# Mutational analysis of a minibinder against a TerB family protein

The target was a TerB family tellurite resistance protein from Oceanospirillales.

Target sequence: MLQSLKQFFEQLQEAPQAAEYKHNLELACAVLLMEISKADAETSSEELEQIRSIVNRLGVTTEEIDSLLAMAQAQSAEVTSLHPFVKLVNDQLEYSQKVALVRSMWQVAYTDDQLDKYEEYQIRKLADLLYVAHSDFIRTKIEVLEARQP

Starting binder sequence: QLFKLFEKGKRLAKEIAKFLVKLVKNPKKKAKILKNLSKVLKKVEKLKKLAKKSRKKYGPNPIADYYFRQALKAYFERFLRRLARVLSSQ

Computed backbone of the complex, before any changes:
């Protein structure tokens, strides 16, 4: 059993070199966006479609996007620390890109046209960790609300 | 190869849970072990179905296969952590 388990993990961890470099940032963004969804075992299908659209615009191909989202969902479902994902975003995104990510968080939160205090609190917490100013946190919320109204 | 790993993961999860159920005397801990087994098997099966759809539509893709393996790894690690918590609880 121990040897079989060891071999299993070795086979799971084996990576093509391109995969390690290609989408680590996009994976981190996807994990953070999934954290905005209400706490259950899975992000809703409507939220997943919103996250898919956002991640596709970041450059993840249609061939890879479902697997990347599956990895992000598996990692977000019981994440005890967001630190590695927040660090990667802070290390690699400029301020304007971090503001755009917060805007995307509002888009996910408004997927069902209902925003509750839990989702807003989560976005506030993440915006603080990303060093996004309160004025931009509020402005991105307003922009998303206005874009959804006729 | 990816799909062989899905099946191996399900087999290993069952073997681990069966072994621990035999060792643990507390019926509540036995029930928790089996509940966690049911959860990971469900997650792995859903992941396998998604991987089949992706493979059928786009063919083999090493990057997609890697991400599916990492999802499987994450679900299996969570299963092991949850079992460790059951064994260490009083």
């Amino acid at each position: 059993m121990l040897q079989s388990l060891k071999q299993f993990f070795e086979q799971l961890q084996e990576a093509p070199q391109a995969a390690e470099y290609k989408h680590n940032l996009e994976l981190a963004c996807a994990v953070l966006l999934m954290e905005i969804s209400k706490a259950d075992a899975e992000t809703s299908s409507e939220e997943l479609e919103q996250i898919r659209s956002i991640v596709n615009r970041l450059g993840v191909t249609t061939e890879e996007i479902d697997s990347l989202l599956a990895m992000a969902q598996a990692q977000s479902a019981e994440v005890t620390s967001l630190h590695p994902f927040v660090k990667l975003v802070n290390d690699q995104l400029e301020y304007s890109q971090k503001v755009a990510l917060v805007r995307s968080m509002w888009q996910v939160a408004y997927t069902d046209d209902q925003l509750d205090k839990y989702e807003e609190y989560q976005i506030r917490k993440l915006a603080d960790l990303l060093y996004v100013a309160h004025s931009d946190f509020i402005r991105t919320k307003i922009e998303v609300l206005e874009a959804r109204q006729p | 190869q990816l799909f062989k790993l899905f099946e191996k993961g399900k087999r290993l999860a069952k073997e681990i849970a069966k072994f621990l159920v035999k060792l643990v005397k507390n019926p509540k801990k036995k029930a928790k072990i089996l509940k966690n087994l049911s959860k990971v098997l469900k997650k792995v099966e859903k992941l396998k179905k998604l991987a089949k759809k992706s493979r059928k539509k786009y063919g083999p893709n090493p990057i997609a296969d890697y991400y599916f393996r990492q999802a499987l790894k994450a679900y299996f690690e969570r299963f092991l952590r949850r079992l460790a918590r059951v064994l260490s609880s009083q």

All structures and binding effects described here were computed, and none was measured experimentally.

## Trial 1. R78E/R82K

Predicted binding under R78E/R82K was severely impaired relative to the starting design. Both arginines, in binder helix 3, had formed salt bridges with target E78, and R78 had also hydrogen-bonded to the backbone of target A74. The variant could not be placed reliably on the target. A glutamate facing target E78 may have been repelled, although its effect was not separated from that of R82K.

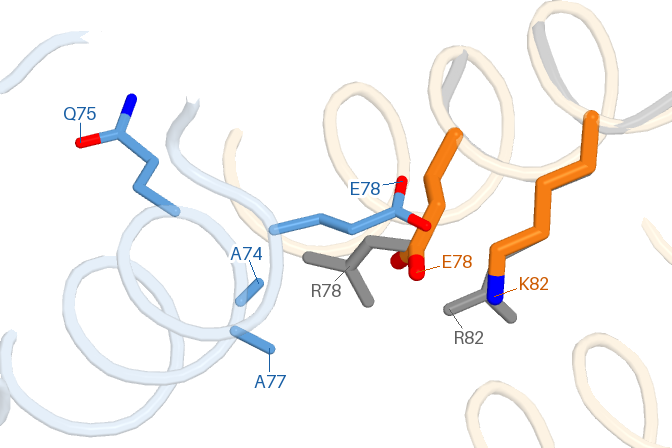
R78E/R82K overlaid on the earlier pose near target A74, Q75, A77 and E78, with old side chains in gray, new ones in orange and target residues in blue. The close-ups each come from a single predicted structure, whose polar contacts are dashed; the discussion ignores those that don't recur across predictions.

## Trial 2. K43G/S54L

When K43G/S54L was introduced into the starting design, predicted affinity fell sharply. In binder helix 2, K43 had paired with target E42, while S54 had only grazed target E63. No dependable binding mode emerged. Glycine may have destabilized the helix, or leucine may have suited its acidic surroundings poorly.

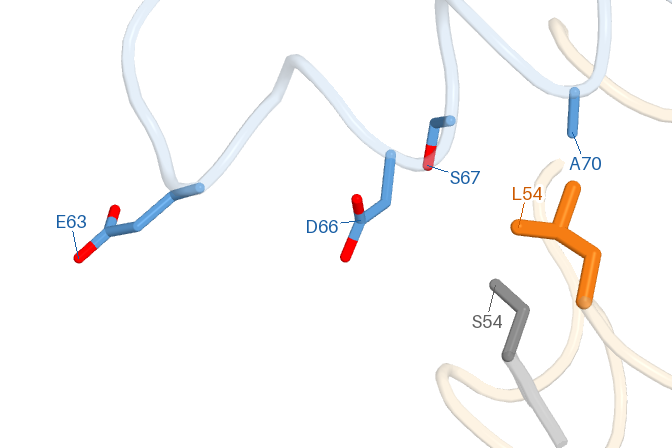
S54L with target E63, D66, S67 and A70.

## Trial 3. E15Q/E77T

Computed affinity following E15Q/E77T turned out far lower than that of the starting design. Binder E15, in helix 1, had lain at the edge of target M1, and E77, in helix 3, had rested against target F9. The variant's placement was uncertain. Threonine, shorter and less favorable in a helix, might have covered F9 less well, but neither mutation was tested alone.

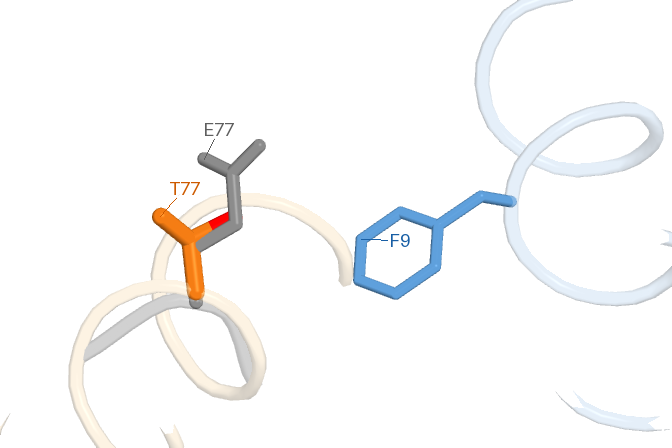
E77T overlaid on the earlier pose beside target F9.

## Trial 4. N61R/A64R

N61R/A64R gave a much worse predicted binder than the starting design. Binder N61, in the loop before helix 3, had hydrogen-bonded to target E63, and A64 had made slight contact with target E63 and S67. Despite the acidic residues nearby, the arginines yielded no credible complex, possibly because their bulk outweighed any charge attraction.

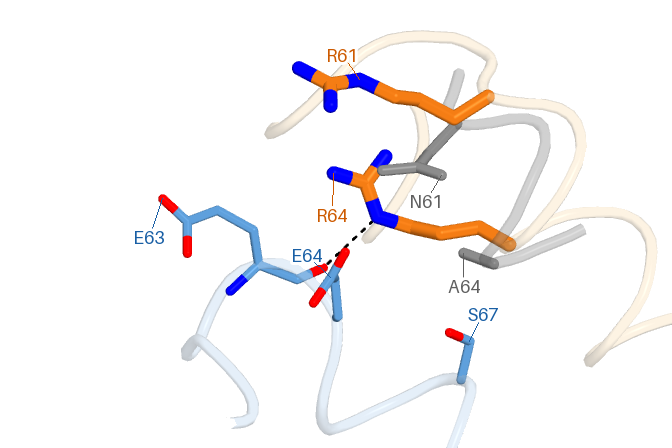
N61R/A64R with target E63, E64 and S67.

## Trial 5. A71Y/R78Y

A71Y/R78Y greatly weakened the modelled binding of the starting design. Binder A71, in helix 3, had lightly touched target A70, M71 and A74, and R78 had lain along target A77 and E78. The new contacts could not be assigned with confidence. An aromatic ring may have been too large for the space around position 71.

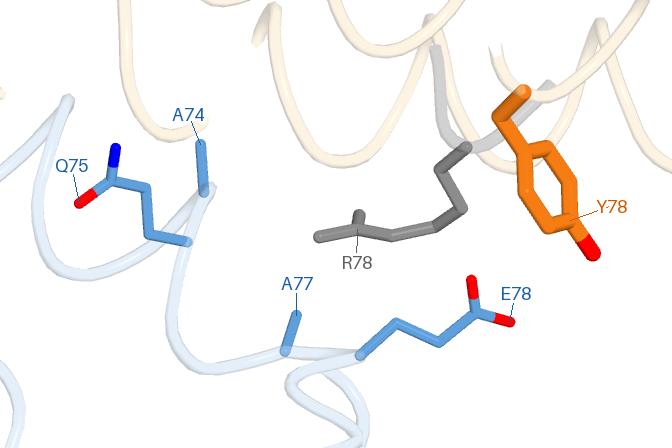
R78Y overlaid on the earlier pose near target A74, Q75, A77 and E78.

## Trial 6. K8Y/A71I

Predicted affinity for K8Y/A71I was heavily compromised, and the starting design remained the running best. Binder K8, in helix 1, had packed against target F8 and hydrogen-bonded to target Q11. The variant had no well-defined position on the target. Disruption of the lysine contacts and crowding at position 71 were both plausible causes.

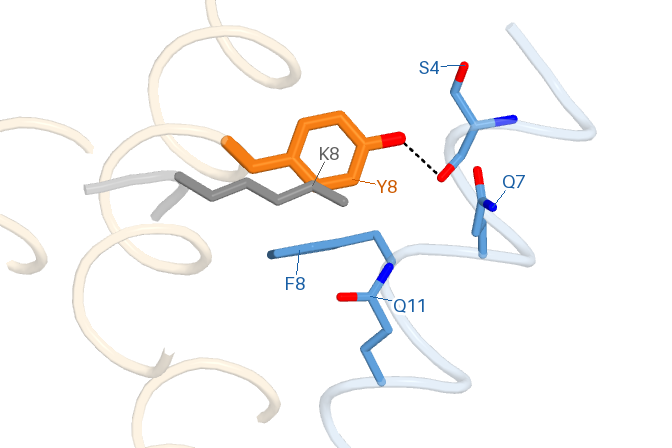
K8Y with target S4, Q7, F8 and Q11.

## Trial 7. I63T/A74I

Modelled binding under I63T/A74I was improved, and this variant became the running best. In binder helix 3, T63 kept the isoleucine's contact with target E64 and added target A19. Binder residue 74, which as alanine had packed only against target A74, now also reached Q75 and E78. Binder R81 gained packing against target E78, whereas R82 lost its salt bridge, R78 its hydrogen bond to the target backbone, and Y66 its contact with target E14. Broader packing may have outweighed these losses, although neither mutation could be credited individually.

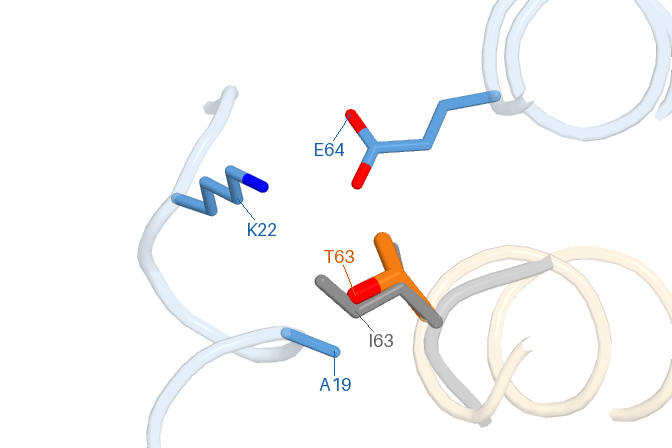
I63T with target A19, K22 and E64.

## Trial 8. K73M

When K73M was added to the running best, predicted affinity held roughly steady, and the mutation was not kept. Lysine and methionine at this helix 3 position both lay against target F9, L12 and Q13, with some rearrangement of binder helix 1 contacts. The lysine therefore probably contributed through its long aliphatic stem more than its charge.

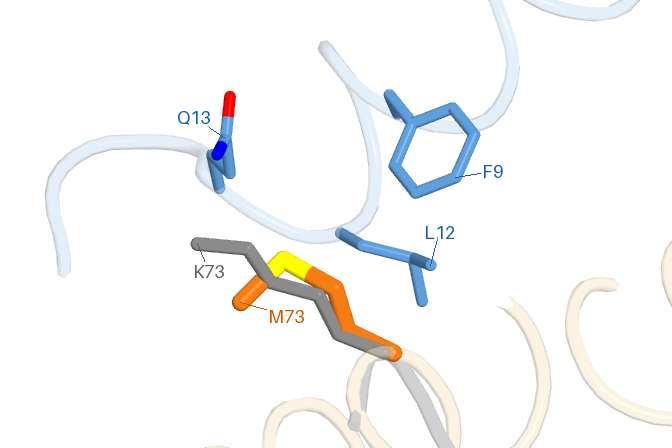
K73M with target F9, L12 and Q13.

## Trial 9. K46Q/A64H

Expected affinity following K46Q/A64H proved far lower than that of the running best. Binder K46, in helix 2, had formed a salt bridge with target E42, and A64 had sat close to target E63 and S67. No reliable complex was obtained. Loss of the charge may have mattered, but the result was also consistent with limited room at position 64.

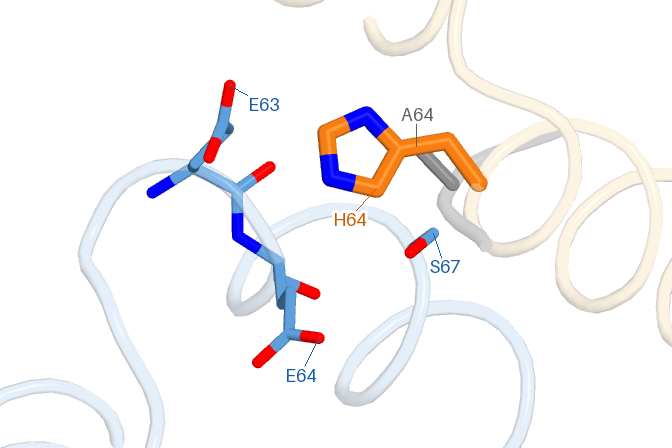
A64H with target E63, E64 and S67.

## Trial 10. L50I/R78G

L50I/R78G gave a better predicted binder, and both mutations were carried forward. Binder residue 50, in helix 2, stayed marginal, keeping a light contact with target D66 and losing one with A70. Glycine gave up the packing and salt bridge of R78, but other binder residues engaged target E78: K43 switched to it from target E42, Y75 packed against it, and R81 traded packing for a hydrogen bond to its backbone. Removing the arginine may have made room for this arrangement, although L50I could also have contributed.

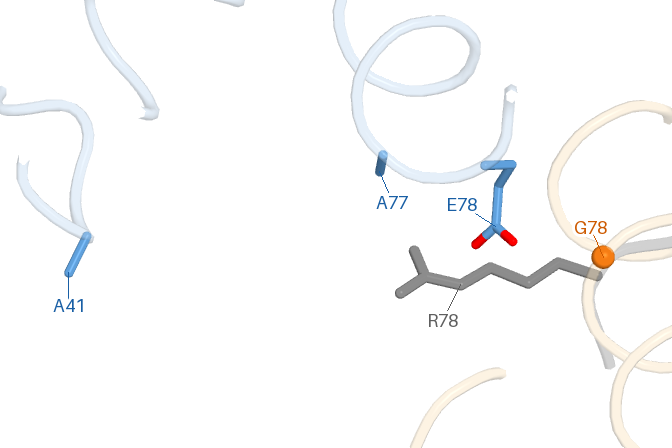
R78G with target A41, A77 and E78.

## Trial 11. F19Y/A64Y

F19Y/A64Y markedly weakened predicted binding and was discarded. Binder F19, in helix 1, had packed against target M1, and A64 had brushed target E63 and S67. The variant's binding mode was unresolved. Another large residue at position 64 again suggested crowding, though the added hydroxyl at position 19 could not be excluded as a cause.

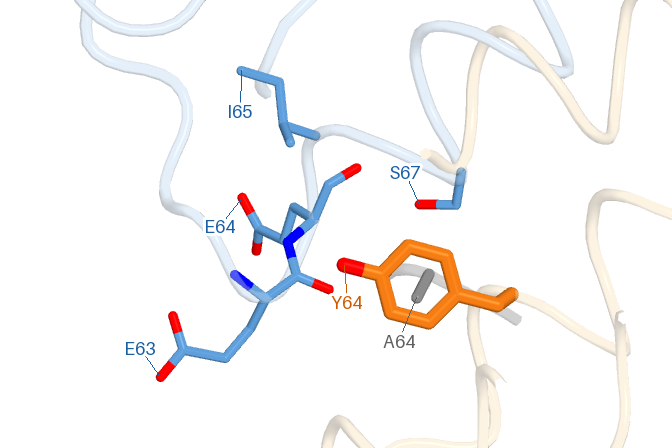
A64Y overlaid on the earlier pose near target E63, E64, I65 and S67.

## Trial 12. Y75I

Computed affinity for Y75I was essentially unaltered, so the running best retained tyrosine. Binder Y75, in helix 3, had packed against target A74 and E78, which isoleucine only skimmed, while binder Y66 regained a contact with target P16. The ring's packing thus appeared either dispensable or readily compensated.

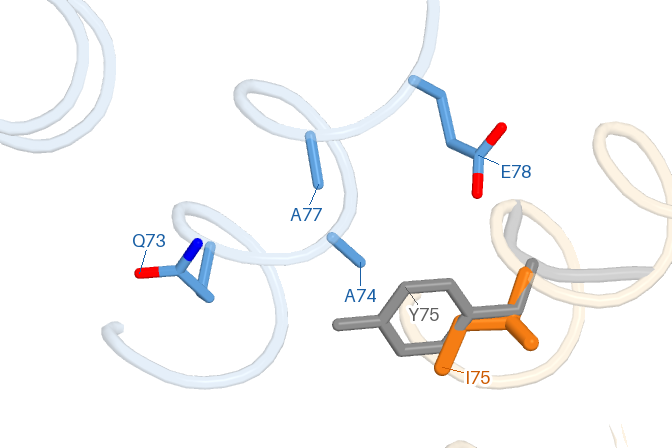
Y75I with target Q73, A74, A77 and E78.

## Trial 13. Y58H

Predicted binding under Y58H was improved, and the mutation joined the running best. At the end of binder helix 2, histidine preserved the tyrosine's packing against target T62 and E63 and added a hydrogen bond to the T62 backbone. Elsewhere, binder I16 gained contact with target L5, and binder I74 with target M71. The smaller ring probably placed a polar group better for bonding to this target loop.

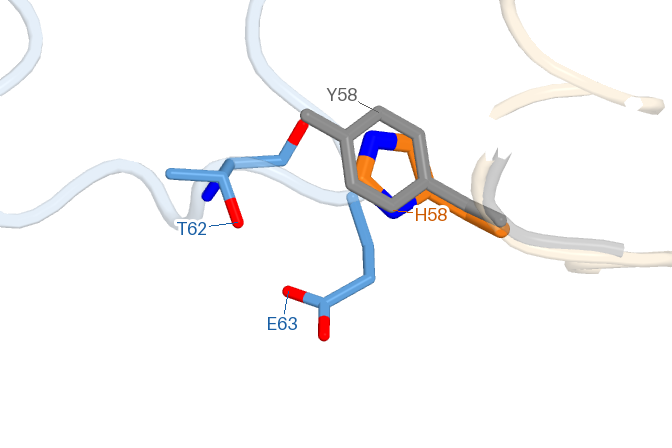
Y58H with target T62 and E63.

## Trial 14. L5H/N61Y

When L5H/N61Y was put into the running best, modelled affinity dropped steeply, and the pair was rejected. Binder L5, in helix 1, had packed against target F8 and Q11, while N61 by now only brushed target E63 and E64. The variant could not be positioned with confidence. A polar histidine against target F8, or a bulky tyrosine in the binder loop, could have been responsible.

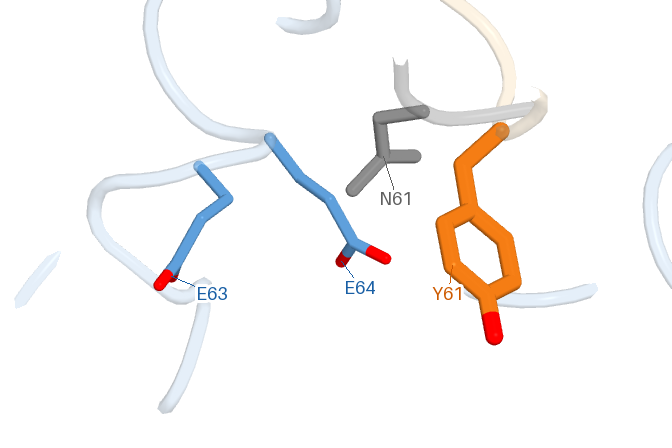
N61Y overlaid on the earlier pose near target E63 and E64.

## Trial 15. S54N/F76M

Predicted affinity following S54N/F76M turned out about the same, and neither mutation was retained. Binder N54 remained peripheral, near target E63 and D66. In helix 3, M76 kept the phenylalanine's contacts with target F8 and F9 but lost target L5, which binder L80 picked up. Binder R81 also lost its salt bridge with target E78. The hydrophobic patch seemed to tolerate a different nonpolar cover.

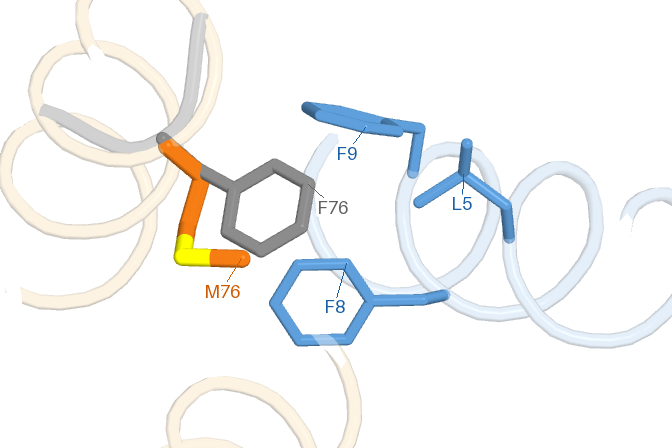
F76M with target L5, F8 and F9.

## Trial 16. A71V

A71V gave a far worse predicted binder and was not kept. Valine packed against target A70 and M71, which alanine had touched only lightly, but binder I16, Y67 and F68 lost contact with target L5, H23 and A70, respectively. This single mutation suggested that even modest branched bulk here disturbed neighboring packing, in line with the paired trials containing A71Y and A71I.

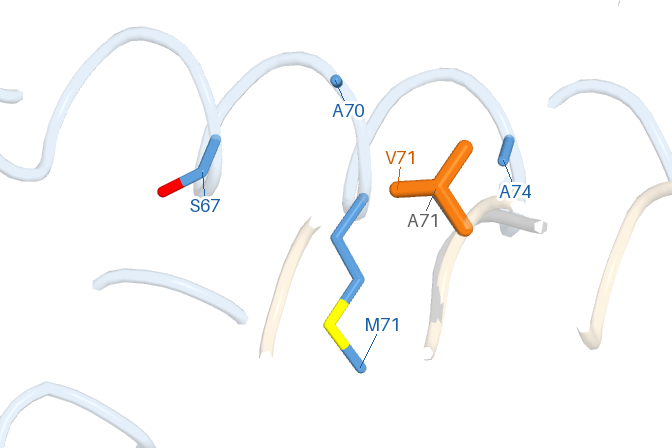
A71V with target S67, A70, M71 and A74.

## Trial 17. G9V/L47Y

G9V/L47Y weakened computed binding, leaving the running best unchanged. Both original residues had made only slight contact. Binder V9, in helix 1, now packed against target F8, and Y47, in helix 2, packed against target A70 and hydrogen-bonded to Q73. Despite other gains, binder Q70 lost its hydrogen bond to the target L12 backbone, and binder Y67 and L72 lost contact with target H23 and F8, respectively. The added bulk may have displaced more valuable helix 3 interactions.

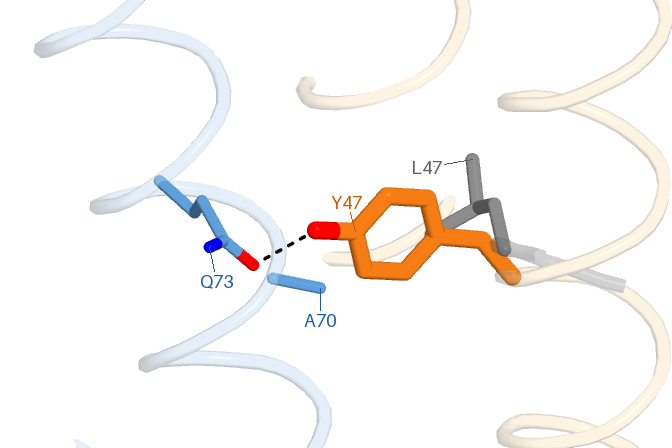
L47Y with target A70 and Q73.

## Final design and interface preferences

The best design came from trial 13, carried L50I/Y58H/I63T/A74I/R78G, and was predicted to bind far better than the starting design, with a confidently modelled interface.

Final binder sequence: QLFKLFEKGKRLAKEIAKFLVKLVKNPKKKAKILKNLSKVLKKVEKLKKIAKKSRKKHGPNPTADYYFRQALKIYFEGFLRRLARVLSSQ

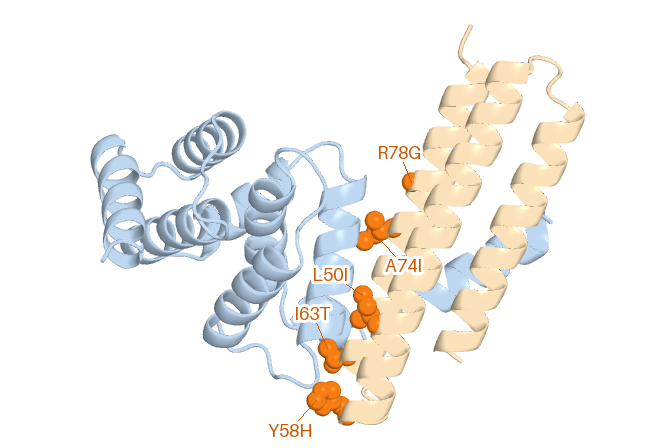
The final complex, with the target in pale blue, the binder in pale orange and side chains that differ from the start as orange spheres.

The predictions favored a binder that covered target L5, F8, F9 and L12 with nonpolar side chains from helices 1 and 3, notably binder L5, L12, I16, L72, F76 and L80, together with a long side chain at position 73. Binder Y67, F68 and I74 packed along the target helix around M71, while binder R69 and Q70 hydrogen-bonded to the target backbone around L12. At the edges, the favored design had histidine at position 58 against target T62 and arginines at positions 81 and 82 against target E78. Threonine at 63 with isoleucine at 74, and isoleucine at 50 with glycine at 78, were supported only as pairs.

The predictions disfavored enlarging binder A71 and, on the evidence of paired mutations, placing bulky residues at positions 61 and 64 or glutamate or tyrosine at position 78. Overall, they favored keeping alanine where the helices appeared to meet closely, and adding contacts only where the packing of helix 3 was largely preserved.